# Design review: a nanobody against a MoaD/ThiS family protein

The target was a MoaD/ThiS family protein from a Deltaproteobacteria bacterium.

Target sequence: MTVKAVLSALQFRKVLPHTERTLEISLPDNSTVKYVVQKLSEKVGIDIEELLKSKKVVIILKNRVLQYEEEADHKLSEGESLIFINPLIGG

Its binding site comprised the helical residues Q11, K14, V15, S41 to V44, E50, L51 and S54, and the loop residues L16, G45 to D47 and K56. The binder was a 117-residue nanobody.

Starting sequence: QVQLQESGGGLVQPGGSLRLSCAASGFTIINYYMRWYRQAPGEEREFVAFIMKGNGVTNYADSVKGRFTISRDNGKNTLYLQMNSLKPEDTAVYFCVAILSYGELSWGQGTQVTVSS

The predicted pose of the binder on its target:
Amino acid sequence: MTVKAVLSALQFRKVLPHTERTLEISLPDNSTVKYVVQKLSEKVGIDIEELLKSKKVVIILKNRVLQYEEEADHKLSEGESLIFINPLIGG
Amino acid sequence: QVQLQESGGGLVQPGGSLRLSCAASGFTIINYYMRWYRQAPGEEREFVAFIMKGNGVTNYADSVKGRFTISRDNGKNTLYLQMNSLKPEDTAVYFCVAILSYGELSWGQGTQVTVSS
């Protein structure tokens, strides 16, 4: 399966050039949010799970804030987009 | 206080080798993601390599794959960059970078590497 990740939070922008902040990732079927976060961290060299657990960064999935602590085992569908942003955006 | 100090740079002929060191103080490097960047005169900083905390998964820029190796010595709290088969285009100031808690960056002062005949 393939998912898209958009790494828009400040913590990514200060480390990654613009061309490396939108990624497509090939994954096993039934991959979880936690697994995707691990694979993203391996690809970009940033501890994304720490940023999520500390609430410095949040995931937008299907136009809602994903509650990472409760939803890390949520299974993704083909072609879904995960958007990583700072939580103070939009108030 | 967190500090990173690079060393091991110098002048080397094409095809030669150098090992850069980055001594860390104020934190334990195995617990954090560590990176090397380089910057040539008049150019933007360029990613070279990273090593993940814990398990030590590594990644490299395409321009250095197969020639450079990032590693660490946890007993000396020191990050390394082994550079083999050096080319003139590898000439740059090399920076060690730690990604600390909450994505905060700590940069070293840099060490000059010059590859010239």
């Amino acid at each position: 399966m393939t998912v898209k990740a958009v790494l828009s939070a400040l913590q990514f922008r200060k480390v990654l050039p613009h061309t490396e902040r939108t990624l497509e990732i090939s994954l096993p079927d039934n991959s979880t949010v936690k697994y995707v976060v691990q694979k993203l961290s391996e690809k970009v060299g940033i501890d994304i799970e720490e940023l999520l657990k500390s609430k410095k960064v949040v995931i937008i999935l299907k136009n809602r804030v994903l509650q990472y602590e409760e939803e890390a085992d949520h299974k993704l569908s083909e072609g879904e987009s995960l958007i990583f942003i700072n939580p103070l955006i939009g108030g | 206080q967190v500090q990173l100090q690079e060393s091991g740079g110098g002048l080397v002929q094409p095809g030669g080798s150098l090992r850069l060191s980055c001594a860390a103080s104020g934190f334990t490097i195995i617990n954090y993601y560590m990176r090397w960047y380089r910057q040539a005169p008049g150019e933007e900083r360029e990613f070279v390599a990273f090593i993940m905390k814990g398990n030590g998964v590594t990644n490299y820029a395409d321009s250095v794959k197969g020639r450079f190796t990032i590693s660490r010595d946890n007993g000396k709290n020191t990050l390394y960059l082994q550079m083999n088969s050096l080319k003139p285009e590898d000439t740059a100031v090399y920076f060690c970078v730690a990604i600390l808690s909450y994505g905060e960056l700590s940069w070293g002062q840099g060490t000059q590497v010059t590859v010239s005949s």

Residues are numbered sequentially along each chain, without an antibody numbering scheme. All structures and binding effects came from computation, and none was measured. Each variant was built on and compared with the reference, meaning the best design at that point.

## 1. V57->I and G103->L

With V57->I and G103->L in place, the binder was predicted to underperform the starting design, which remained the reference. In the binder, V57 of CDR2 had made no steady contact, while G103 of CDR3 had formed a backbone hydrogen bond to target K14. The variant gave no reliable bound structure, and this pairing could not separate the two effects.

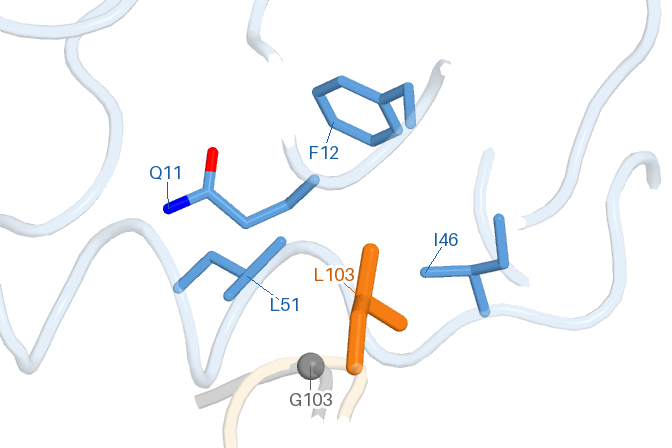
Binder G103->L near target Q11, F12, I46 and L51, with the old side chain in gray, the new one in orange and target residues in blue. In every panel, a dashed line is a polar contact in that particular model; a bond that most other predictions lack is treated as absent in the text.

## 2. Y102->H and L105->W

Modelled engagement of the target by the Y102->H, L105->W variant waned sharply, and both CDR3 mutations were dropped. Binder Y102 had rested against target S54 and K56, its backbone hydrogen-bonded to E50, while binder L105 had lain against target K14 and V15. Tryptophan may have been too bulky there, but no dependable complex emerged to show it.

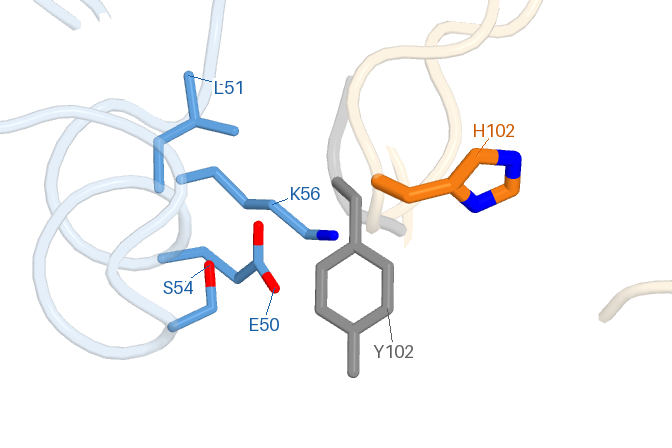
Binder Y102->H with target E50, L51, S54 and K56.

## 3. M52->V and V57->I

Set against the reference, M52->V with V57->I was computed to be far better, and both CDR2 mutations were carried forward. Binder M52 had packed against target E42. The shorter V52 only grazed target S41 and E42, while I57 reached E42, where V57 had made no lasting contact.

Packing also appeared between binder Y33 and target S41, binder K53 and target D47, and binder I99 and target I46. Replacing a long, flexible methionine and lengthening a nearby side chain may have let the whole face settle closer, though neither mutation could be credited alone.

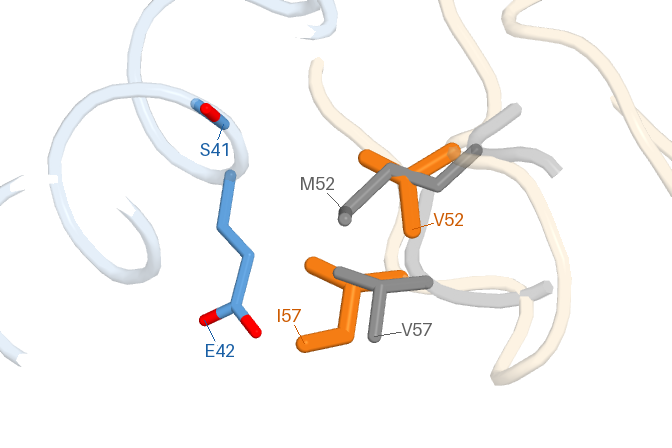
Binder M52->V and V57->I beside target S41 and E42.

## 4. S101->P

The S101->P variant was expected to bind about as well as the reference, which was retained. Serine and proline at this CDR3 position each just brushed target E50, suggesting a peripheral site that tolerated a more constrained backbone.

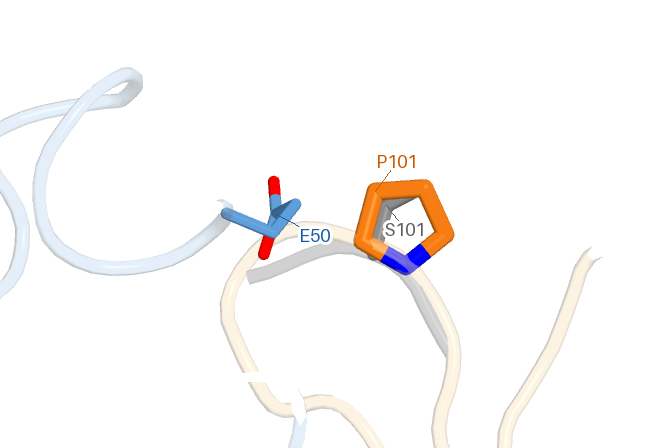
Binder S101->P near target E50.

## 5. Y33->F and K53->P

Y33->F and K53->P were evaluated together, and the result was a looser predicted binder that was set aside. In CDR1, F33 kept the tyrosine's contacts with target S41, G45, I46 and D47. In CDR2, K53 had lain against target D47 and formed a salt bridge with it, whereas P53 made no stable contact. Losing that charge pair was the likelier cause, perhaps compounded by proline's restriction of the loop.

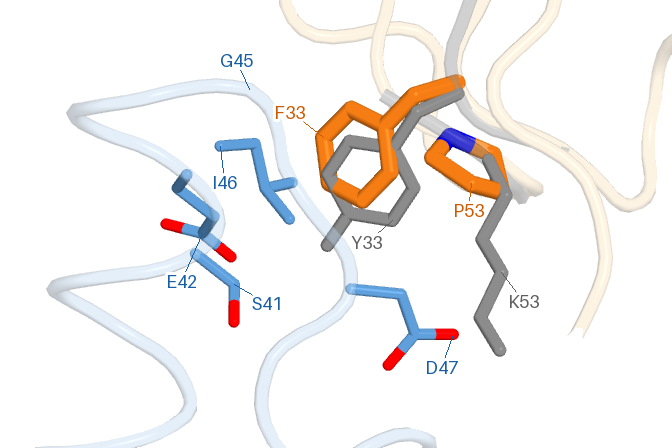
Binder Y33->F and K53->P with target S41, E42, G45, I46 and D47.

## 6. R35->Y and E104->W

Carrying R35->Y and E104->W, the binder fell far short of the reference in the prediction, and neither mutation was kept. R35 in CDR1 had contacted target V15 and hydrogen-bonded to the backbone of V44 and G45, while E104 in CDR3 had only skimmed target K14. The variant could not be placed with confidence. Tyrosine probably could not reproduce the way arginine donates hydrogen bonds to neighbouring carbonyls, although the tryptophan may also have contributed.

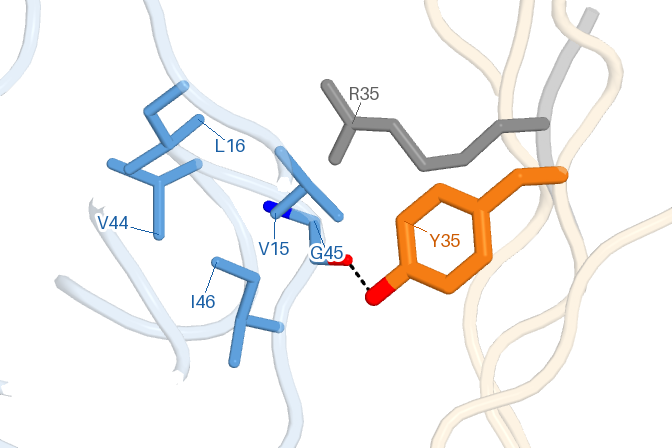
Binder R35->Y with target V15, L16, V44, G45 and I46.

## 7. F50->L and E104->R

Predicted engagement dropped steeply with F50->L and E104->R, so the reference stood. F50 in CDR2 had covered target E42, K43, V44 and G45, whereas binder E104 had hardly met target K14. No convincing bound arrangement was found. Leucine may have covered that stretch less well than a flat ring, and arginine may have been repelled by the target lysine.

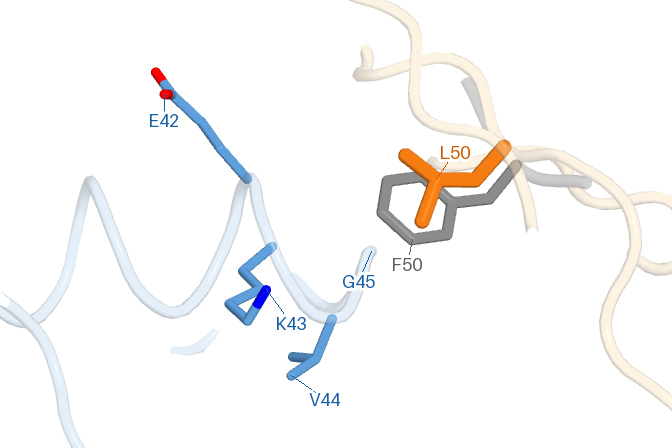
Binder F50->L beside target E42, K43, V44 and G45.

## 8. G103->L

Compared with the reference, G103->L alone was computed to be worse and was rejected. The leucine packed against target Q11, F12, I46 and L51, and binder Y102 gained packing with target E50. However, the glycine's backbone hydrogen bond to target K14 disappeared, as did the packing of binder K53 against target D47 and of binder I99 against target I46. The added hydrophobic contact apparently came at the cost of the fit elsewhere.

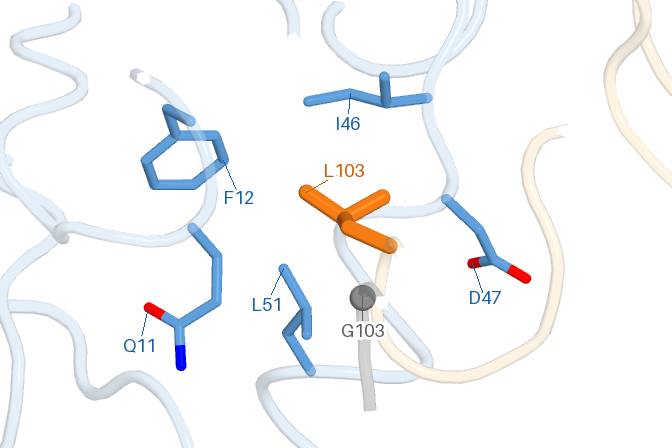
Binder G103->L with target Q11, F12, I46, D47 and L51.

## 9. Y33->F and Y102->G

The variant combining Y33->F and Y102->G was predicted to bind more avidly than the reference and replaced it. Binder F33 still lay against target S41, G45, I46 and D47. Binder G102 gave up the tyrosine's contacts with target S54 and K56 but kept the backbone hydrogen bond to E50. The ring at 102 thus seemed dispensable, and glycine's flexibility may have eased the geometry of that bond.

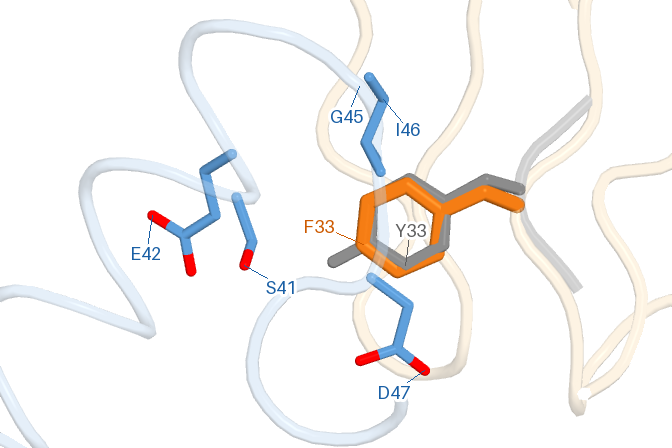
Binder Y33->F with target S41, E42, G45, I46 and D47.

## 10. N55->S

N55->S yielded a binder modelled to be about as tight as the reference, and it was not adopted. This CDR2 asparagine had made only glancing contact with target E42, and serine made none that persisted, so there was probably little to lose.

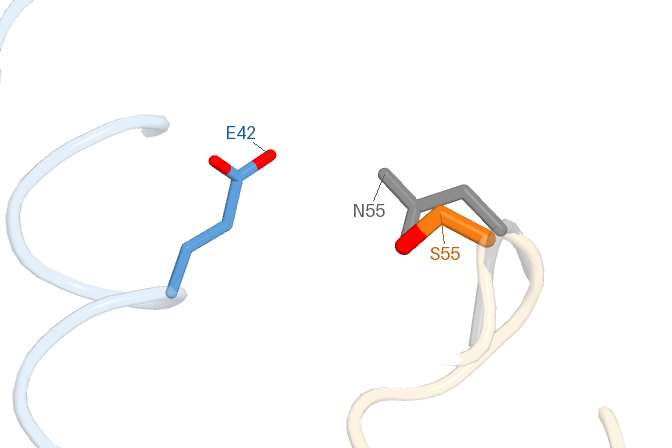
Binder N55->S near target E42.

## 11. F33->Y

With F33->Y restoring the original residue, the binder roughly matched the reference in the prediction, and F33 stayed. Both rings contacted target S41, G45, I46 and D47. Because the hydroxyl made little difference, this reversion pointed to Y102->G as the source of the gain in variant 9, and to K53->P as the likely liability in variant 5.

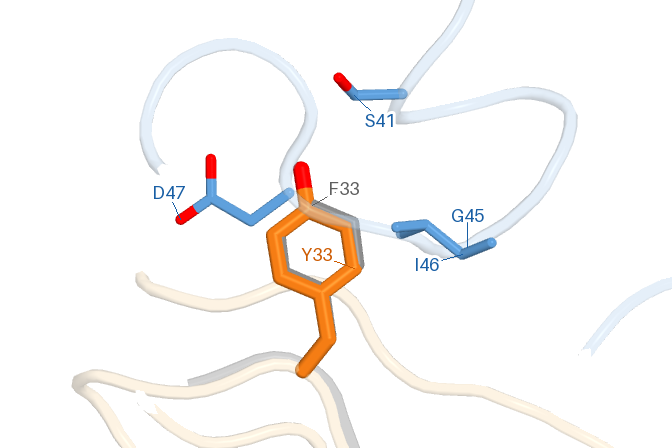
Binder F33->Y beside target S41, G45, I46 and D47.

## 12. N55->P and L105->F

Computed engagement by the N55->P, L105->F variant weakened greatly, and it was discarded. Binder P55 lost the asparagine's faint contact with target E42, while binder F105 met target V15 as leucine had. These small contact changes did not explain so large a loss.

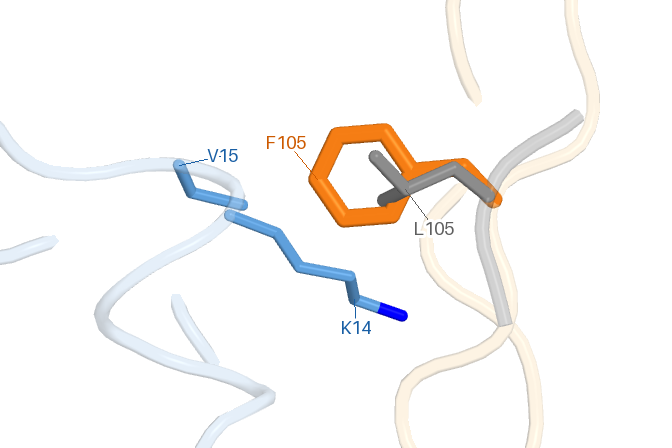
Binder L105->F next to target K14 and V15.

## 13. R35->S and G102->E

Relative to the reference, R35->S with G102->E was predicted to be far worse, and neither was retained. Binder R35 had engaged target V15 and the backbone of V44 and G45, and binder G102 had hydrogen-bonded through its backbone to target E50. Without a trustworthy complex, the cause remained uncertain. Serine was probably too short to replace the arginine, and glutamate may have brought a like charge too near target E50.

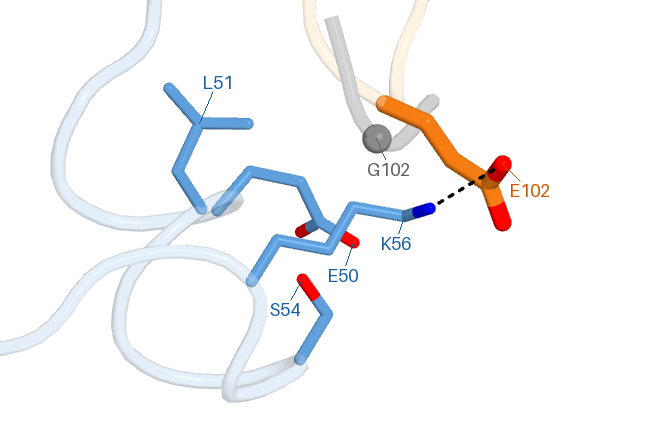
Binder G102->E with target E50, L51, S54 and K56.

## 14. G54->R

The G54->R variant was expected to bind more avidly and became the reference. Neither glycine nor arginine at this CDR2 position touched the target consistently, so direct contacts did not account for the gain. An effect on loop shape or longer-range electrostatics was possible.

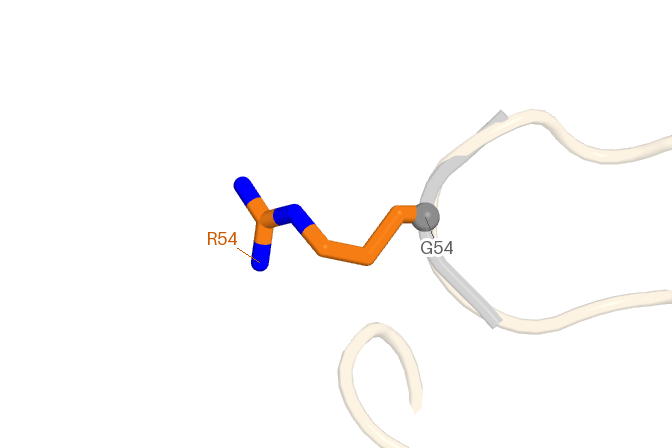
Binder G54->R, with no target residue close enough to be drawn.

## 15. F50->V and G103->D

F50->V and G103->D together produced a far looser predicted binder, leaving the reference unchanged. Binder F50 had spanned target E42 to G45, and binder G103 had made its backbone hydrogen bond to target K14. No binding mode could be assigned with confidence. Valine may have left that stretch poorly covered, while aspartate added bulk and charge near a partly hydrophobic patch.

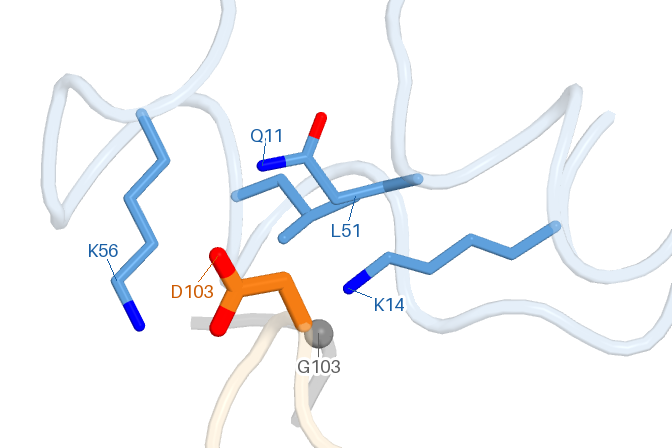
Binder G103->D with target Q11, K14, L51 and K56.

## 16. F50->W and V52->A

With F50->W and V52->A, the binder was predicted to underperform the reference and was not kept. Binder W50 preserved the contacts with target E42 to G45, but binder A52 lost the valine's packing against target E42, and binder I99 no longer packed against target I46. Alanine may have been too small, or the larger ring may have shifted the interface.

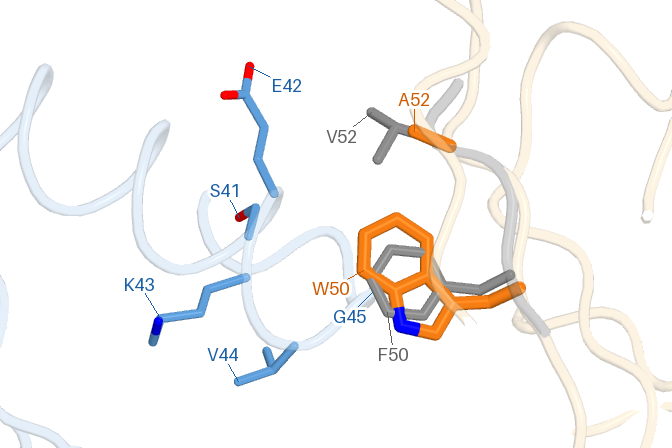
Binder F50->W and V52->A with target S41, E42, K43, V44 and G45.

## The final design

Variant 14 was the best overall, carrying Y33->F, M52->V, G54->R, V57->I and Y102->G. It was predicted to be far better than the start, and its interface was modelled with confidence. In that model, binder N55 also hydrogen-bonded to target E42.

Final sequence: QVQLQESGGGLVQPGGSLRLSCAASGFTIINYFMRWYRQAPGEEREFVAFIVKRNGITNYADSVKGRFTISRDNGKNTLYLQMNSLKPEDTAVYFCVAILSGGELSWGQGTQVTVSS

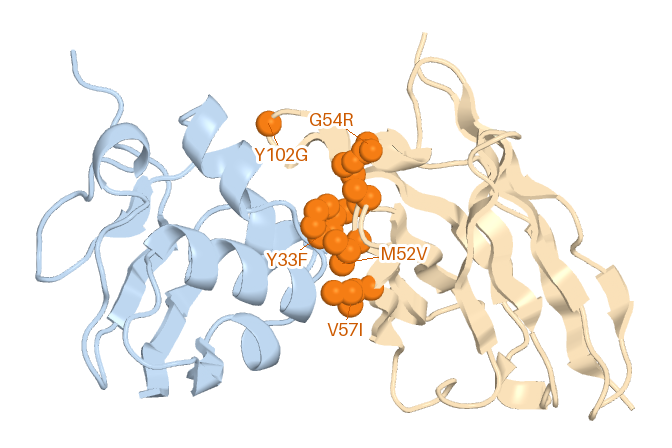
The whole final complex, with the target in pale blue, the binder in pale orange and side chains that differ from the start as orange spheres.

## What this target wants from a binder

The predictions favored close coverage of target S41 to D47. On the binder, that meant phenylalanine or tyrosine at 33, phenylalanine at 50, and the branched hydrophobic pair V52 and I57, with I99 reaching target I46. Binder R35 bonded to the backbone of target V44 and G45, framework Y37 bonded to that of target V15, and binder K53 paired with target D47.

In CDR3, they favored glycines at 102 and 103, whose backbones bonded to target E50 and K14 respectively, and leucine at 105 against target K14 and V15. Arginine at binder position 54 helped without a direct contact, while S101->P and N55->S were tolerated.

The clearest change to avoid was leucine at binder position 103, which fared worse despite new contacts. Every variant replacing binder R35, F50, K53 or L105 was also predicted to lose ground, although each carried a second mutation that may have shared the blame.